# Mutating a nanobody at its interface with CheW

The starting design was a nanobody (VHH) modelled against the chemotaxis protein CheW from Oceanobacillus, on a surface formed mostly by β-strands. Nothing here was measured: all structures and binding outcomes are predictions.

Target sequence: MEESRKYILFSLNGQAYAVDAQYVISIERLQQITEVPQTKEFIRGVTEIRDETTAIIDLRIALSLMSTENTNDTRILVVTLEGMQIGLIVDAVTEVLDINSNNIEDAPSIISGVQATYLEGVAKVNEQLILLLDIAKTLDMEDKEGIKEVLQ

Starting nanobody: QVQLQESGGGLVQPGGSLRLSCAASGGTFSDDLMSWVRQAPGEGREWVSSIFLDDGLPFYADSVKGRFTIARDNVKNTLYLLMDSLKSDDTAVYYCAKGGGLPNLKGPDHWGQGTQVTVSS

Residues are numbered sequentially along each chain, without an antibody numbering scheme. The nanobody's W47, F52 and F59 covered a patch around CheW's I27, V93 and V96, while its D31, D32, D54, D55 and D109 formed salt bridges with target arginines R29, R50 and R75. In CDR3, G101 hydrogen-bonded backbone to backbone with target I25.

Each variant mutated the parent sequence, meaning the best nanobody up to that point.

## 1. F59→L

F59 in CDR2 lay along target V93, T94, E95 and V96. With leucine, predicted affinity was essentially unchanged, and the parent sequence stayed. L59 touched only target E95, while the nanobody's N104 gained a hydrogen bond to the backbone of target A21. A smaller hydrophobic residue apparently sufficed.

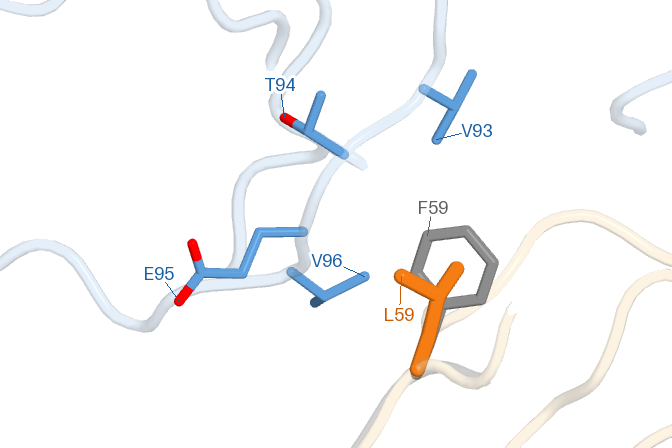
F59→L is shown with the old side chain in gray, the new in orange and target V93 to V96 in blue. Here and below, any dashes link polar atoms that lie close in one sampled model; some don't hold up in repeat predictions, and the text doesn't count them.

## 2. L33→M

L33 in CDR1 had no lasting contact with CheW. The methionine variant was a better predicted binder and became the parent sequence. M33 made no steady contact either, but the nanobody's F52 now rested against target R75, and its D54 against target R29, suggesting an indirect effect on CDR2.

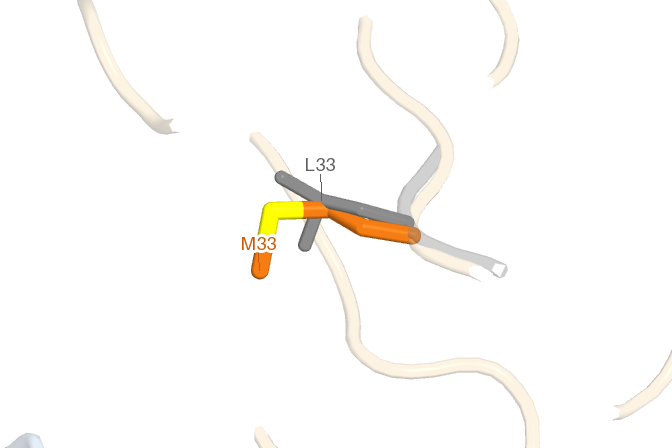
L33→M is shown, with no target residue close enough to draw.

## 3. P103→N

P103 in CDR3 nestled among target K6, I8, A21 and V96. Asparagine sharply decreased predicted affinity and was dropped. The variant could not be placed reliably on CheW. Proline's nonpolar ring probably suited this largely hydrophobic spot and stiffened the loop.

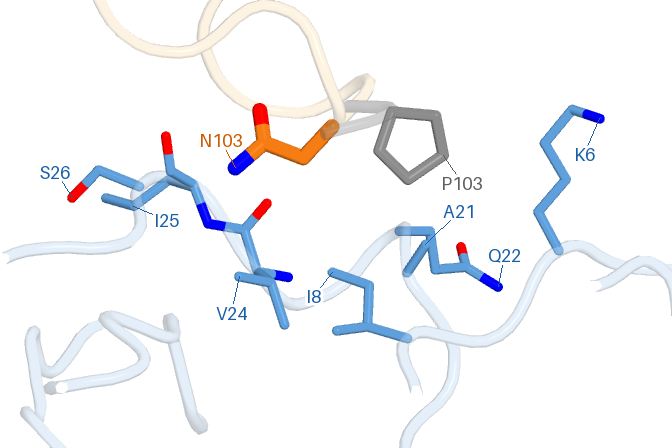
P103→N is overlaid on the parent pose near target K6, I8 and A21.

## 4. P58→T

P58 in CDR2 did not consistently touch the target. Threonine left the modelled interaction about as strong, so the parent sequence was retained. T58 was similarly uninvolved, and packing elsewhere changed little, suggesting a tolerant position.

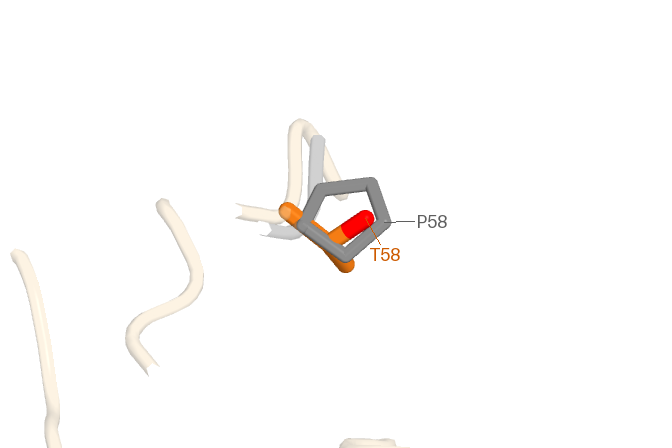
P58→T is shown without target residues in range.

## 5. F59→R

In the parent sequence, F59 covered target V93, T94 and E95. Arginine gave a far poorer predicted binder and was discarded. No dependable binding pose emerged. Although target E95 offered an opposite charge, this position seemed to need a hydrophobic surface.

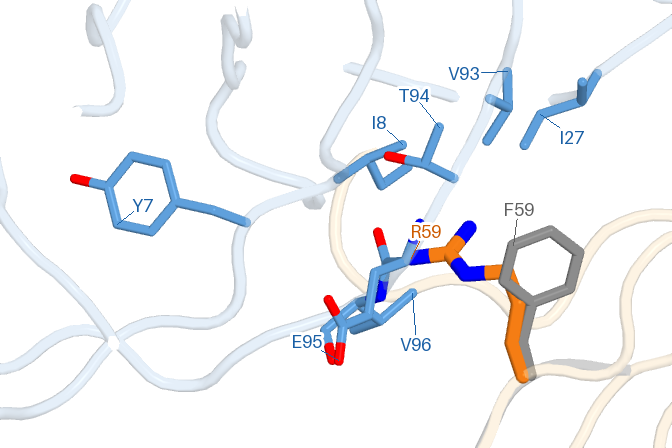
F59→R is overlaid on the parent pose beside target V93 to V96.

## 6. F59→S

The same phenylalanine, resting on target V93 to E95, was changed to serine. The modelled interaction became much weaker, and F59 stayed. The binding geometry was uncertain. Unlike leucine, serine was probably too small and polar to cover the strand.

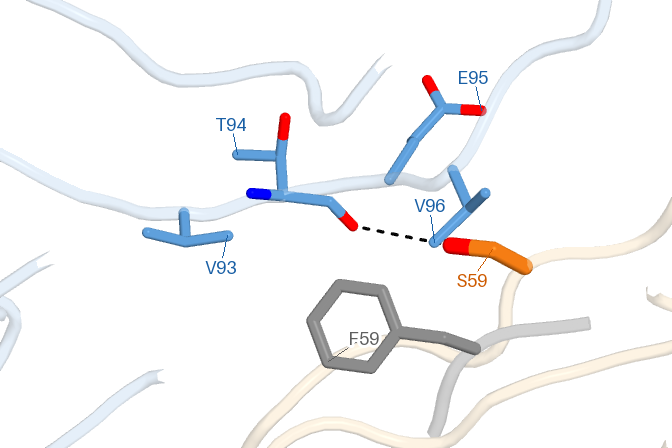
F59→S is shown with target V93 to V96.

## 7. G100→T

G100 in CDR3 grazed target I25, S26, I27 and R50. Threonine was expected to reduce affinity greatly and was not kept. T100 pressed against target S26, and target R50 traded its salt bridge with nanobody D32 for a hydrogen bond to the nanobody's G107 backbone. The added side chain may have crowded the loop against the strand.

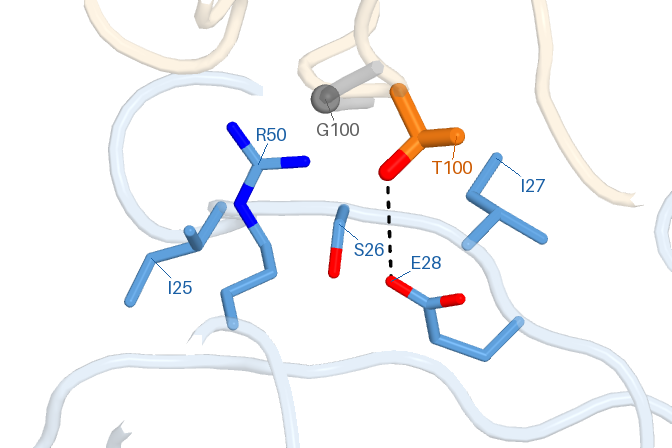
G100→T is shown beside target I25 to E28 and R50.

## 8. G107→W

G107 in CDR3 only brushed target I25. With tryptophan, predicted affinity decreased, so glycine remained. W107 found no stable partner, and the nanobody's G101 and N104 lost hydrogen bonds to target I25 and Q22, respectively. The bulky ring probably reshaped CDR3.

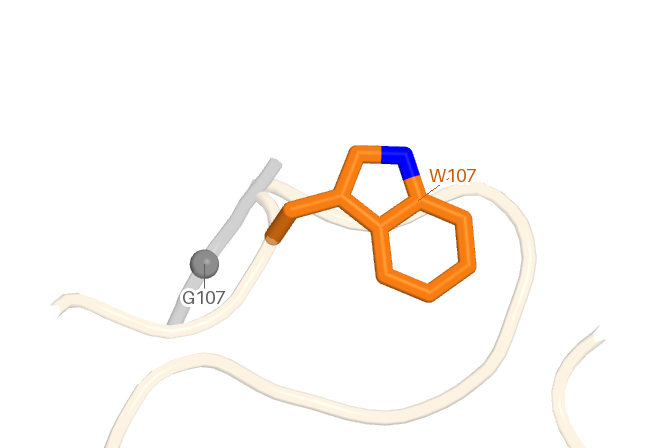
G107→W is shown with the parent overlaid on the new pose and no target residue in range.

## 9. D55→L

D55 in CDR2 formed salt bridges with target R29 and R75. The leucine variant was a poorer predicted binder and was set aside. L55 settled against target I27 and V93, the pose shifted, and nanobody W47 moved from target V96 to K6. The new hydrophobic contacts apparently did not repay the lost charge pairing.

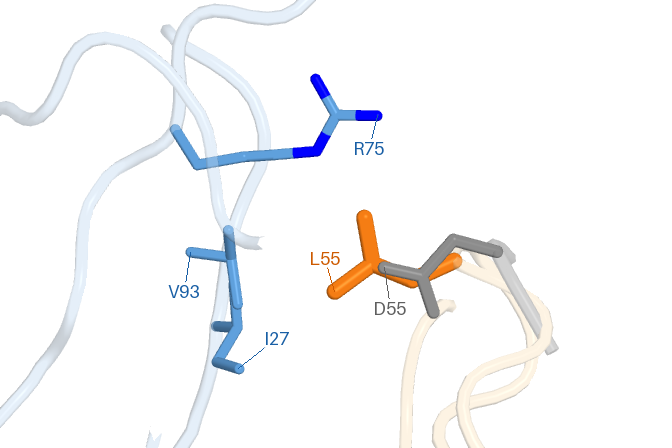
D55→L is shown near target I27, R75 and V93, with the parent overlaid on the new pose.

## 10. G100→V

Valine replaced G100, which lightly touched target I25 to I27 and R50. Predicted affinity fell steeply, and the parent sequence stood. V100 contacted target S26 and I27, and nanobody K106 paired with target E52, but the backbone bond from G101 to target I25 disappeared. Valine resembles threonine in shape, pointing to bulk rather than polarity as the problem.

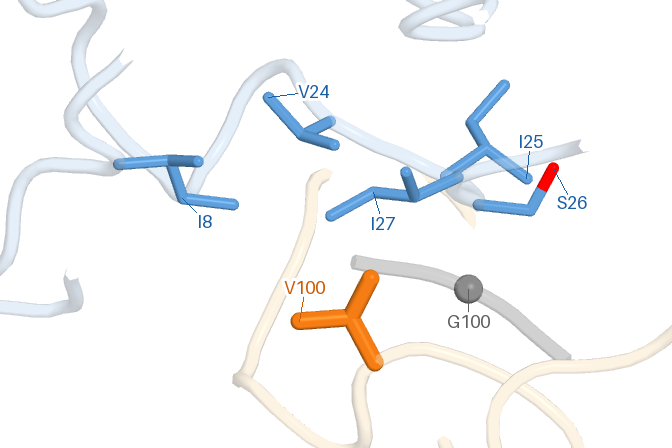
G100→V is shown near target I8 and V24 to I27, with the parent overlaid on the new pose.

## 11. S30→G + P58→T + L102→G

S30 in CDR1 and P58 in CDR2 lacked persistent contacts, whereas L102 in CDR3 leaned on target I27 and V96. Together the mutations strengthened the modelled interaction, and all three entered the parent sequence. None of the new residues steadily touched CheW. The nanobody's D31 regained its salt bridge with target R29, and its W47 and F59 reached target K6 and V96, though some other contacts lapsed. The glycines may have let the loops resettle, but no single mutation could be credited.

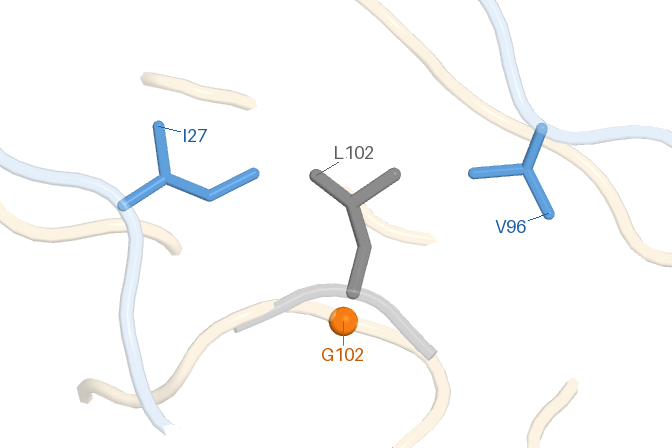
L102→G is shown beside target I27 and V96.

## 12. D31→N + G101→R + N104→D

D31 paired with target R29, G101 bonded to target I25, and N104 hydrogen-bonded to the backbone of target Q22 and V24. The combination was a much poorer predicted binder and was rejected. It had no trustworthy pose. Several polar contacts may have been disturbed at once, and the effects could not be separated.

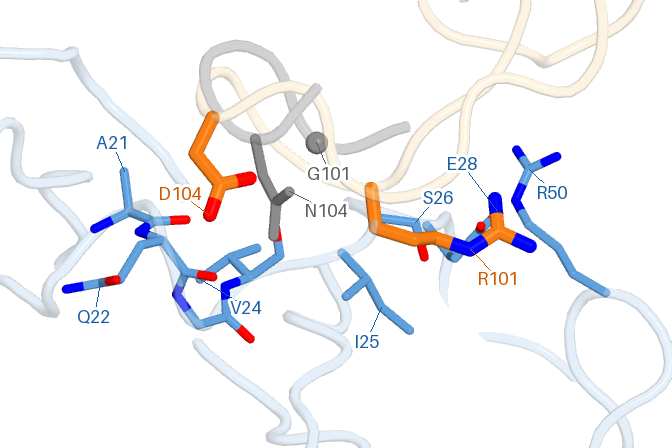
G101→R + N104→D is overlaid on the parent pose near target A21 to S26.

## 13. G100→L

G100 still skimmed target I25 to I27 and R50. Leucine was expected to hurt binding severely and was not adopted. No convincing placement on CheW was found, again consistent with too little room for a side chain.

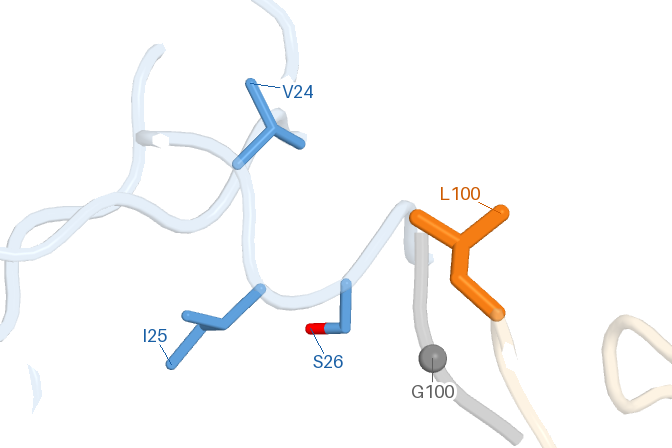
G100→L is overlaid on the parent pose beside target V24, I25 and S26.

## 14. D32→Y

D32 in CDR1 formed a salt bridge with target R50. Tyrosine increased predicted affinity and joined the parent sequence. Y32 held no steady contact, and nanobody D31 lost its salt bridge, but target R50 now hydrogen-bonded to the nanobody's G107 backbone, and F59 regained target T94. Releasing R50 may have let CDR3 fit better, although the same exchange had accompanied G100→T, so it was not a full explanation.

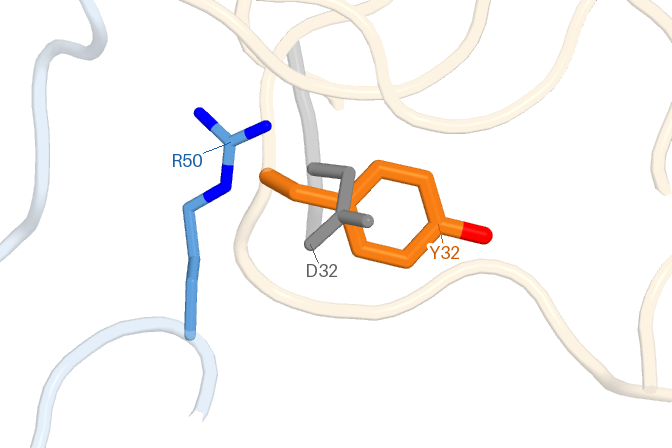
D32→Y is shown with target R50.

## 15. G100→D

By now, G100 shared a backbone hydrogen bond with target I27. Aspartate made the modelled interaction far weaker and was dropped. D100 lay against target S26, while G101 lost its bond to target I25. Crowding was once more the likely cause.

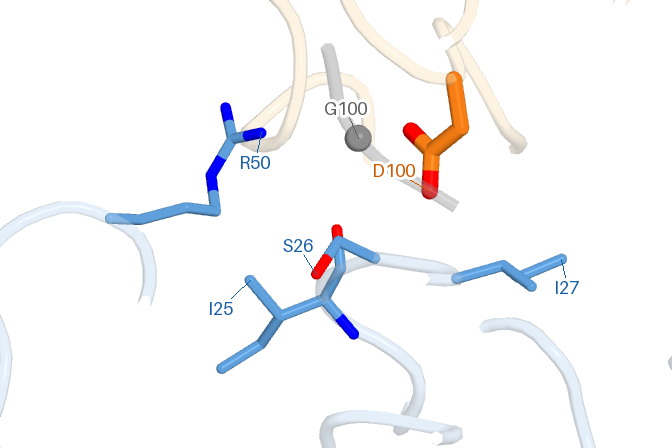
G100→D is shown beside target I25, S26, I27 and R50.

## 16. D54→K

D54 in CDR2 rested against target R29 in a salt bridge. Lysine was expected to reduce affinity drastically, so aspartate stayed. The complex could not be modelled with confidence. Reversing the charge probably turned attraction to the arginine into repulsion.

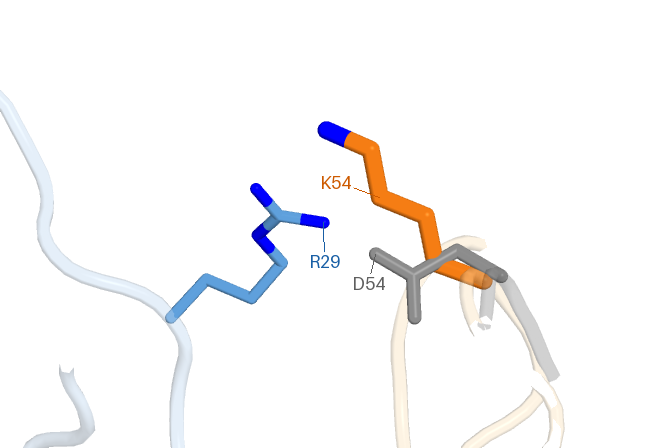
D54→K is overlaid on the parent pose next to target R29.

## 17. G101→D

G101 was joined to target I25 through their backbones. Aspartate lowered predicted affinity and was not carried forward. D101 touched target I8, V24, S26 and I27, but the hydrogen bond was gone. Losing it while placing a charge among mostly nonpolar residues was probably costly.

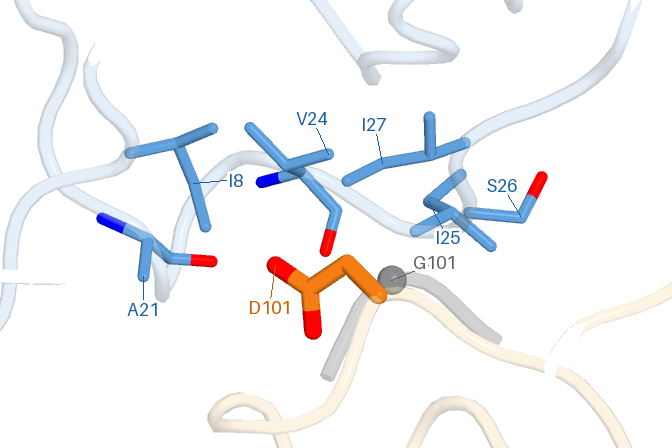
G101→D is shown among target I8, A21 and V24 to I27.

## The final design and what CheW wants

The best design was variant 14, a far better predicted binder than the start, with a confidently modelled interface. It carried S30→G + D32→Y + L33→M + P58→T + L102→G.

Final nanobody: QVQLQESGGGLVQPGGSLRLSCAASGGTFGDYMMSWVRQAPGEGREWVSSIFLDDGLTFYADSVKGRFTIARDNVKNTLYLLMDSLKSDDTAVYYCAKGGGGPNLKGPDHWGQGTQVTVSS

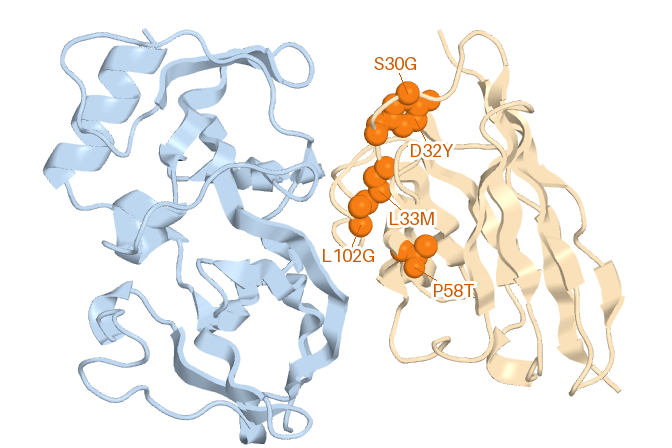
The final complex shows CheW in pale blue and the nanobody in pale orange, with mutated side chains as orange spheres.

The predictions favor a CDR3 that lies close along CheW's strand. Glycines at nanobody positions 100 and 101 bond to the backbone of target I27 and I25, P103 supplies a compact nonpolar ring, and N104 hydrogen-bonds to target Q22 and V24. They also favor a sizeable hydrophobic residue at position 59, phenylalanine or leucine, and aspartates at 54 and 55 facing target R29 and R75. The nanobody's W47, F52, D62 and K65 contribute contacts too, but were never varied.

The changes to avoid are side chains at 100, aspartate at 101, asparagine at 103, great bulk at 107, polar or charged residues at 59, and loss of the acids at 54 and 55. None of the retained mutations steadily touched CheW, so the predictions favor preserving the main contacts and adjusting the loop residues around them.